The target was deoxynucleotide monophosphate kinase from Rhodobacterales.

Target sequence: MDPKNNRPWAARCAADSKRPPRILVIGHGRHGKDTAAAMLAKATRGSFVSSSEFAAQKAVFPLVSDLYPDWKAAYADRANHRELWYHAIRAYNLRPGPTLTEQILADHDIYVGMRSRAEFERSRNLFDLVIWVDRSKVLPPEQGYSMELTVEDADWVLDNNRCLKQLEVQTVAVVLEYCW

Starting minibinder: MSISVVIRLKFIIEEALEAGGGTFDAKELVELAEDLDDDELDDALELLFAFFSSTDEEELEEYFEEMREEE

Structure prediction before any mutation:
């Protein structure tokens, strides 16, 4: 079999000196950012990790390890402690070492769930593409102050107000346009 | 599967392959998808991911021919 006939898309991009695009996925809570990220990862042969789970392990749980049995317990309780999470993550990223964003992008291609304007402005140049996932026709936007980014910060808007198959077509279309 | 959908998808994929990423219009694919019913969406996604798995035009053409023969 001709090797070119068996190469996946990601391998062909690497042969052309391209790597999987570094993608930031943003949007309101429960609008489907993790779902969209999984679809994007599939289409690009890239990888992602939940930024909130990563932050739980690196930034938050070390501060409260005497109160929870493990990072998963702290993560499950995060909705009751939004200000703790906000400030812990900000403090972590002010350390003299690499930020959470830089650490995630060292091993993964897709970052999911950035909320801070300051972190976005500092990190924007690390990403090739910024995608907003919108489900506002089905679920209201979040109340309150925890989401500082808007749809205007994104290069692309994925419409997650229809079925999942429609969302997946859009993720493929974005990948085709970006990479071809 | 509708023959029209197969032909339109094949055309879109072939243009993307020839032009590279700079001339592909993602909105054309999204607009095509808006007119598809659930079964057509299943077929469209299967074709699109066969493309990503192979990027081999001969393999994609064989897949299209198999679908046409099943009609």
């Amino acid at each position: 079999m001709d090797p070119k006939n068996n190469r996946p898309w990601a391998a062909r991009c690497a042969a052309d000196s391209k790597r999987p695009p570094r993608i930031l996925v943003i949007g309101h809570g429960r609008h489907g950012k993790d779902t969209a990220a999984a679809m994007l990862a599939k289409a690009t042969r890239g990888s992602f990790v939940s930024s909130s789970e990563f932050a739980a392990q690196k930034a938050v749980f070390p501060l409260v390890s005497d109160l929870y049995p493990d990072w998963k317990a702290a993560y499950a309780d995060r909705a009751n402690h939004r200000e703790l999470w906000y400030h812990a993550i900000r403090a972590y990223n002010l350390r003299p070492g690499p930020t959470l964003t830089e650490q995630i992008l060292a091993d993964h291609d897709i970052y999911v769930g950035m909320r801070s304007r300051a972190e976005f402005e500092r990190s924007r140049n690390l990403f090739d593409l910024v995608i907003w996932v919108d489900r506002s026709k089905v679920l209201p936007p979040e109340q309150g102050y925890s989401m500082e980014l808007t749809v205007e910060d994104a290069d692309w808007v994925l419409d997650n107000n229809r079925c999942l198959k429609q969302l997946e077509v859009q993720t493929v279309a974005v990948v085709l346009e970006y990479c071809w | 599967m509708s023959i029209s959908v197969v032909i339109r998808l094949k055309f879109i994929i072939e243009e993307a392959l020839e032009a590279g990423g700079g001339t592909f219009d993602a909105k054309e694919l999204v607009e095509l998808a808006e007119d598809l019913d659930d079964d057509e969406l299943d077929d469209a996604l299967e074709l699109l991911f066969a493309f990503f798995s192979s990027t081999d035009e001969e393999e994609l053409e064989e897949y299209f021919e198999e679908m046409r023969e099943e009609e």

All structures and binding effects here were computed, and confirming them would take experiments.

## Variant 1

A26->V was predicted to diminish binding. In binder helix 2, A26 had nestled against target W156, A173 and E177, with its backbone hydrogen-bonded to E177. The valine variant could not be placed reliably, suggesting too little room for a branched side chain.

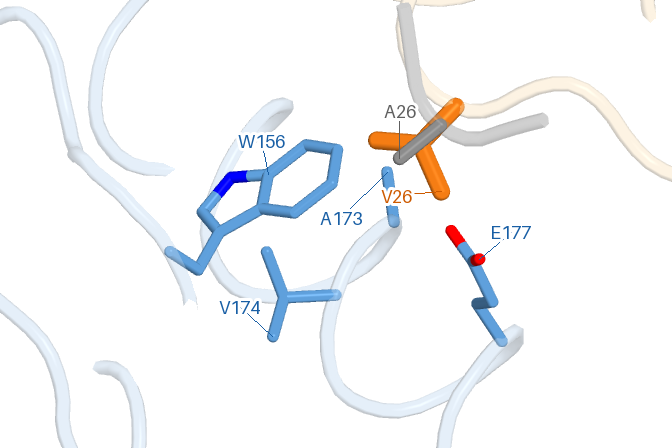
A26->V, with the old side chain gray, the new one orange and target W156, A173, V174 and E177 blue. Dashes in these pictures mark polar contacts in a single prediction; the description keeps to bonds found in a majority of the models.

## Variant 2

A26->I was also inferior to the starting design by the score. Its binding position was uncertain, again consistent with a site suited to a small residue, and alanine stayed.

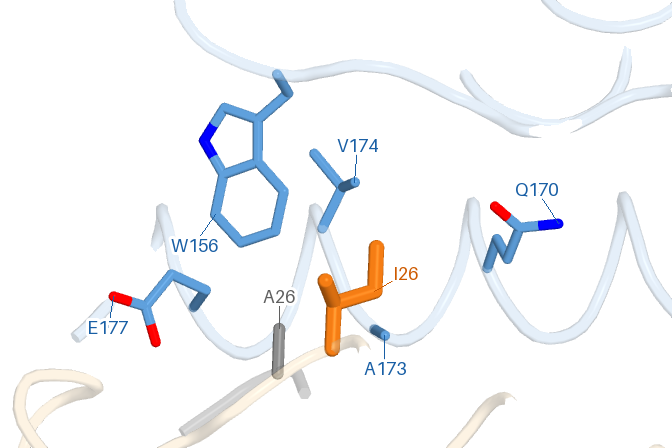
A26->I beside target W156, Q170, A173 and E177.

## Variant 3

F24->I left predicted binding about level and was not kept. The binder's loop phenylalanine had touched target L176 and E177; isoleucine retained only L176, in a shifted pose. The aromatic ring appeared replaceable.

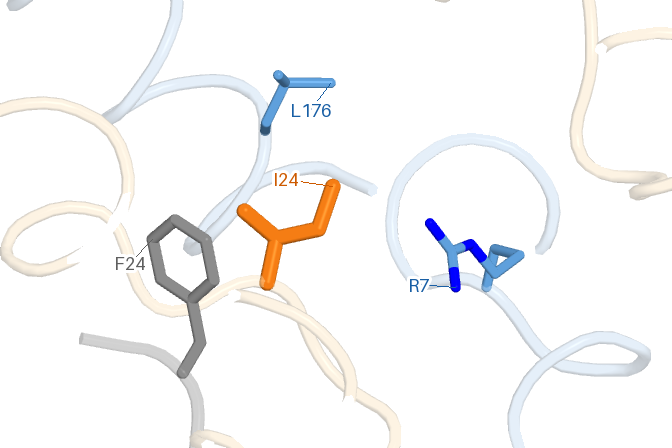
F24->I with target R7 and L176.

## Variant 4

L29->I + D42->P + L48->Q + F49->R was far inferior by the score and was discarded. No dependable pose emerged. Proline removed the charge that had paired with target K165 and may have distorted helix 3, while polar side chains replaced two that had covered target V172.

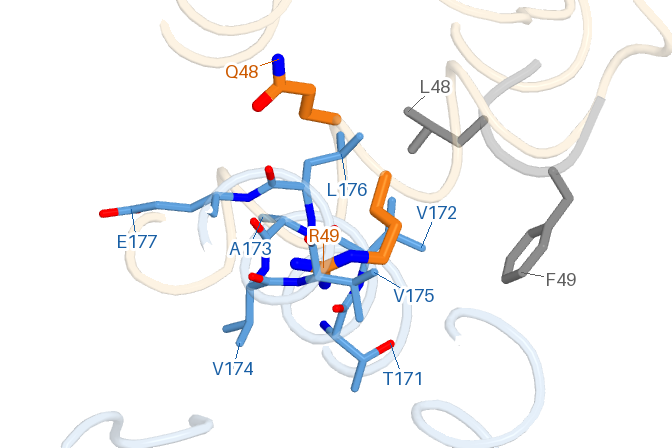
L48->Q + F49->R along target T171 to E177.

## Variant 5

For A26->M + L29->Y + L41->N + F49->N, the prediction was sharply diminished binding, so the starting design stood. The complex was poorly defined. Possible causes included crowding near target A173 and losing the binder's L41 and F49 packing against target Q166 and V172, respectively.

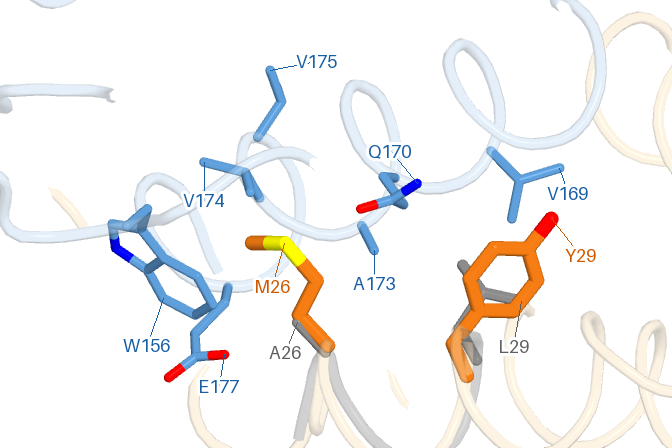
A26->M + L29->Y near target W156, V169, A173 and E177.

## Variant 6

F24->P was predicted to diminish binding and was dropped. Unlike isoleucine, proline gave no trustworthy pose. It may have constrained the loop or offered too little side chain to reach target L176.

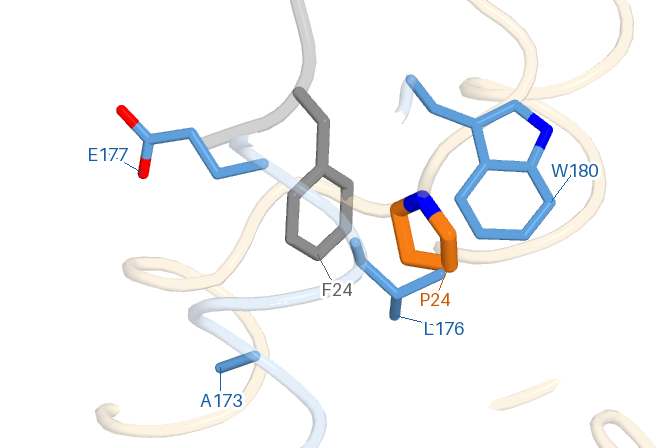
F24->P with target A173, L176, E177 and W180.

## Variant 7

E71->L was superior by the score and became the best design so far. Neither residue at the binder's C terminus touched the target consistently, so local contacts did not explain the gain. The pose shifted: binder L29 reached target V169 and binder E34 made a backbone hydrogen bond to target R162, while binder A26 lost packing against target W156 and E177.

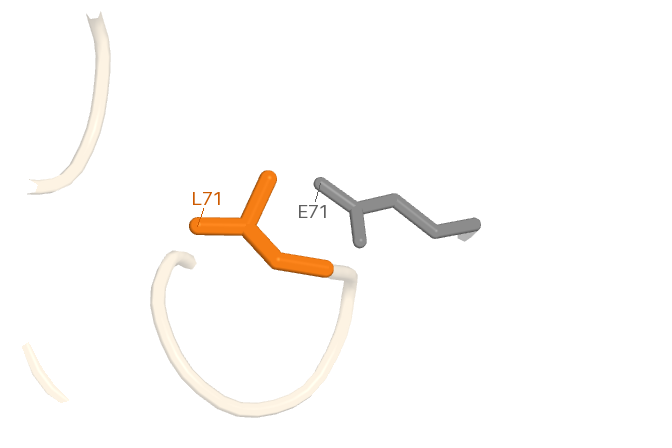
E71->L, with no target residue near enough to draw.

## Variant 8

By the score, A16->W + K27->V + D38->Y + E57->T was far inferior to the best design so far and was set aside. Its placement was unreliable. Tyrosine could not preserve the salt bridge from binder D38 to target K165, and tryptophan may have crowded target L176 and W180, which alanine had only grazed.

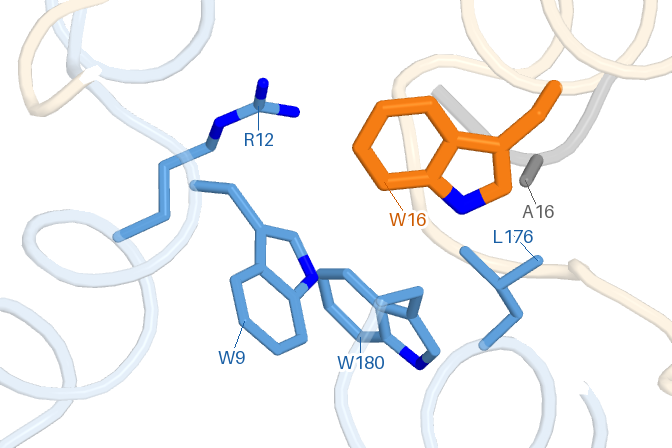
A16->W among target W9, R12, L176 and W180.

## Variant 9

F52->R was predicted to boost binding and was carried forward. In helix 3, phenylalanine had rested against target W9, V172, V175 and L176. Arginine kept W9 and L176, hydrogen-bonded to the target's A43 backbone and formed a main-chain hydrogen bond with target A10. Binder A26 also regained its lost packing.

Arginine's long stem and polar tip plausibly suited this mix of nonpolar surface and exposed backbone, despite the like charge of nearby target R45.

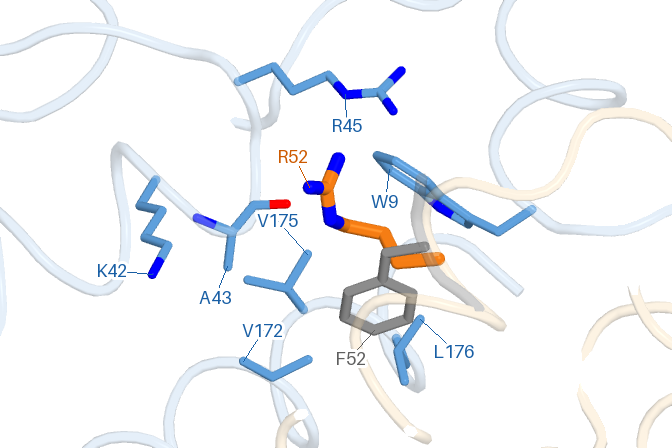
F52->R with target W9, A43, R45 and L176.

## Variant 10

A26->L + V30->A + E34->L + R52->W greatly diminished predicted binding and was rejected. No pose could be assigned with confidence. Leucine may have overfilled position 26, alanine offered less surface to target Q170, and tryptophan replaced the arginine that had bonded to target A43. These effects could not be separated.

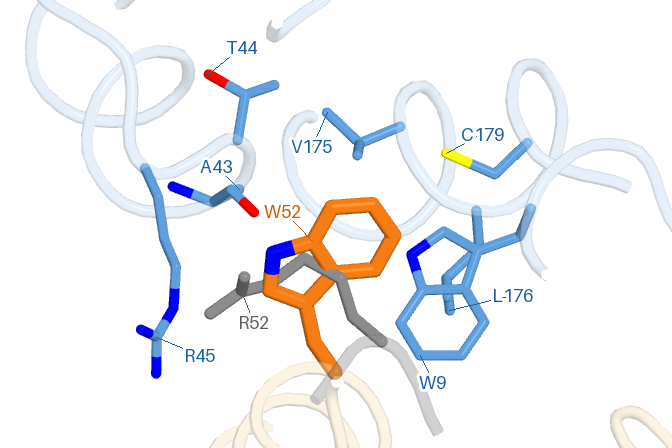
R52->W with target W9, A43, R45 and L176.

## Variant 11

E18->R + G20->S + T23->K + L41->R came out far inferior by the score and was not retained. Its binding mode was unresolved. Binder L41 had lain against target K165 and Q166, so arginine risked repelling the lysine. Serine might also have disturbed the loop backbone that had bonded to target W180.

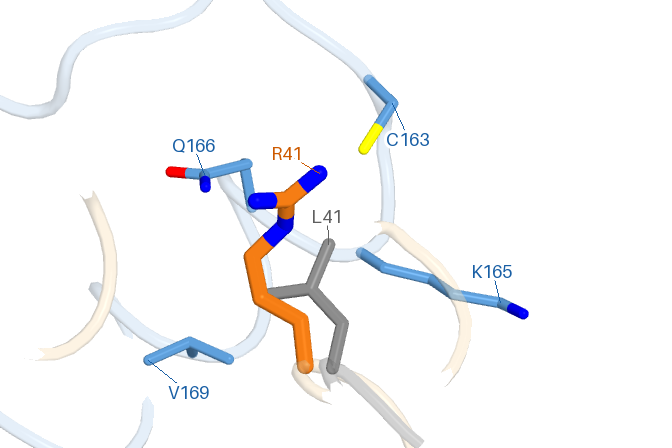
L41->R near target K165, Q166 and V169.

## Variant 12

With R8->Q + G21->S + L29->V + F49->Y, the design was superior by the score, and all four substitutions were kept. Binder Y49 preserved the ring's packing on target K42 and V172 and added packing and a hydrogen bond with target E168.

Binder V29 still touched target A173, binder S21 only brushed the target, and binder Q8 made no lasting contact. The tyrosine hydroxyl was a plausible contributor, though it was not tested alone.

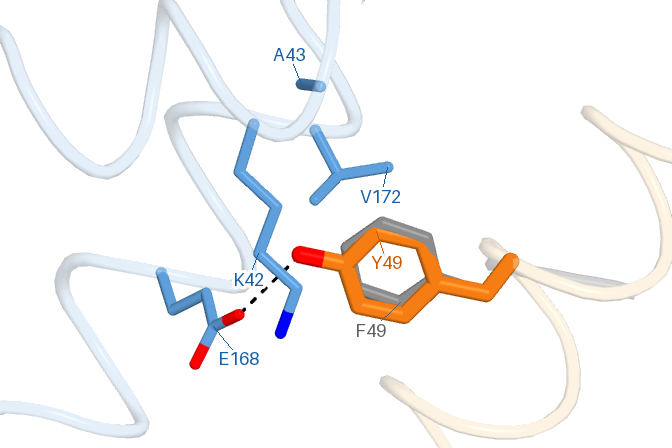
F49->Y with target K42, A43, E168 and V172.

## Variant 13

A19->L made essentially no difference to the score and was not adopted. Neither side chain at this helix 1 position steadily engaged the target, although binder S21 gained a hydrogen bond to the target's W180 backbone.

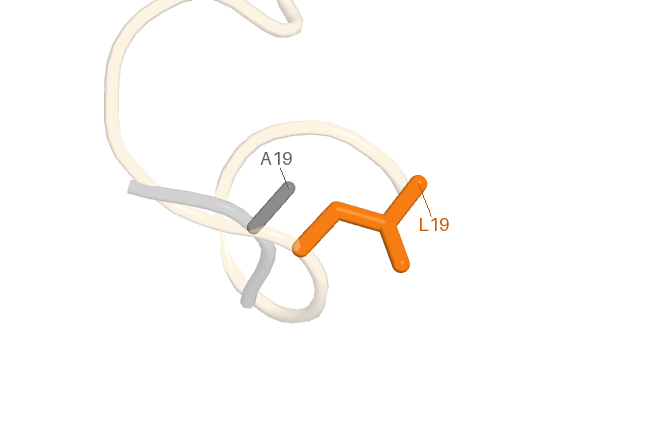
A19->L, with no target residue within drawing range.

## Variant 14

A19->D + S21->H + L45->F + F51->Y was predicted to diminish binding greatly, leaving the best design so far unchanged. Binder position 45 traded target K165 and V169 for V172, and binder H21 met target N5. Binder Y51 lost target W9 and W180, and binder L17, G22 and F24 lost contacts with W180 too. That broad retreat from the tryptophan probably contributed.

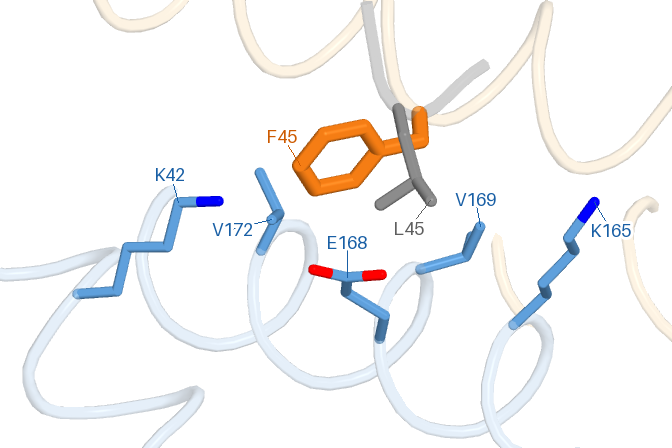
L45->F with target K165, E168, V169 and V172.

## Variant 15

V30->I + A33->S + F51->V + E57->A boosted predicted binding and became the best design so far. Along binder helix 2, I30 added target W156 to its Q170 contact, S33 hydrogen-bonded to target Q166, K27 reached target W156, and E34 formed a salt bridge with target R162.

Binder V51 gave up target W9 but kept L176 and W180, while binder position 57 still lacked steady contact. A closer fit along helix 2 may have outweighed scattered losses, but no single substitution could be credited.

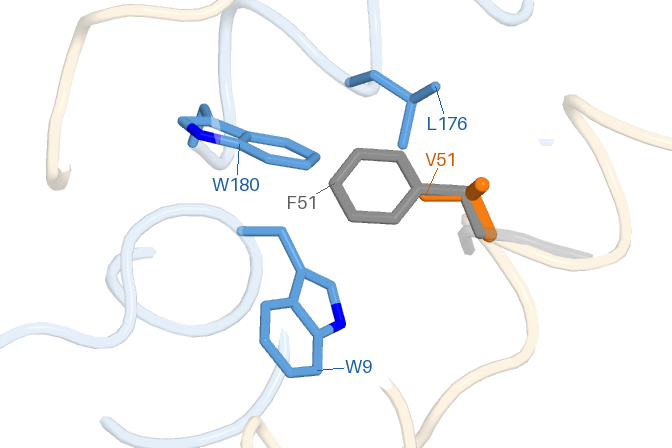
F51->V with target W9, L176 and W180.

## Variant 16

E70->A was comparable by the score and was not carried forward. This helix 4 position had no persistent target contact before or after, and binder K27 lost its packing on target W156 at no evident cost.

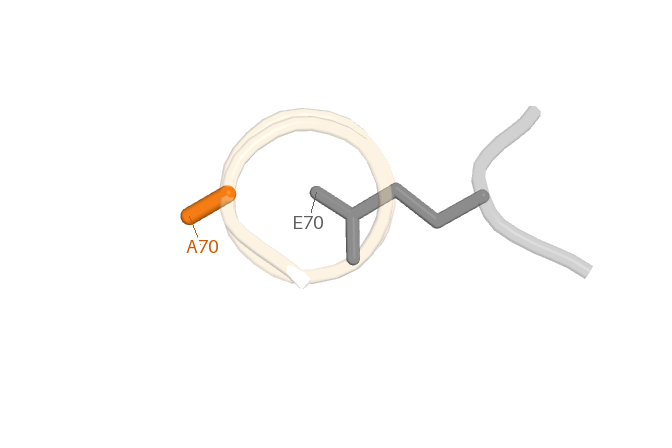
E70->A, with no target residue close enough to show.

## Final design

The overall best was variant 15, far superior to the start by the score. It carried R8->Q + G21->S + L29->V + V30->I + A33->S + F49->Y + F51->V + F52->R + E57->A + E71->L, and its interface was predicted with confidence.

Final sequence: MSISVVIQLKFIIEEALEAGSGTFDAKEVIELSEDLDDDELDDALELLYAVRSSTDAEELEEYFEEMREEL

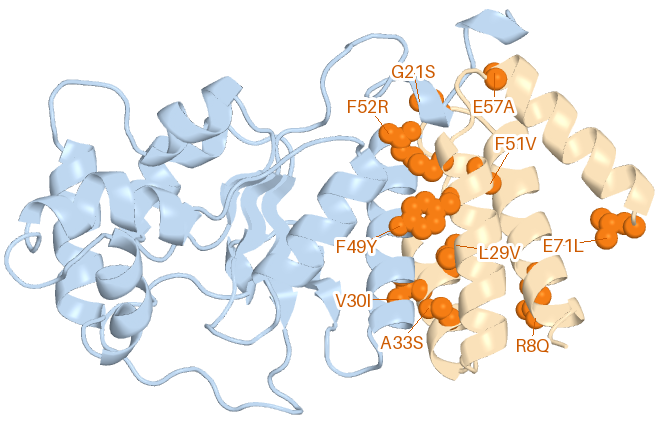
The final complex, with the target pale blue, the binder pale orange and side chains changed from the start as orange spheres.

## What the predictions favored

The predictions favored nonpolar binder side chains at 24, 29, 45, 48 and 51, covering target V169, V172, A173 and L176, with isoleucine at 30 reaching target W156. Binder L17, V51 and the loop from 21 to 24 gathered around target W180.

Polar groups complemented this core: binder D38 and D42 paired with target K165, binder E34 with target R162, binder S33 with target Q166, and binder Y49 with target E168. Arginine at 52, bonded to the target's A43 backbone, was the only interface substitution predicted to boost binding on its own.

The clearest changes to avoid were enlarging binder A26 and placing proline at 24. Combined substitutions argued more tentatively against proline in helix 3, polar replacements for binder L41 or L48, removing the acids facing target K165, and loosening the contacts around target W180.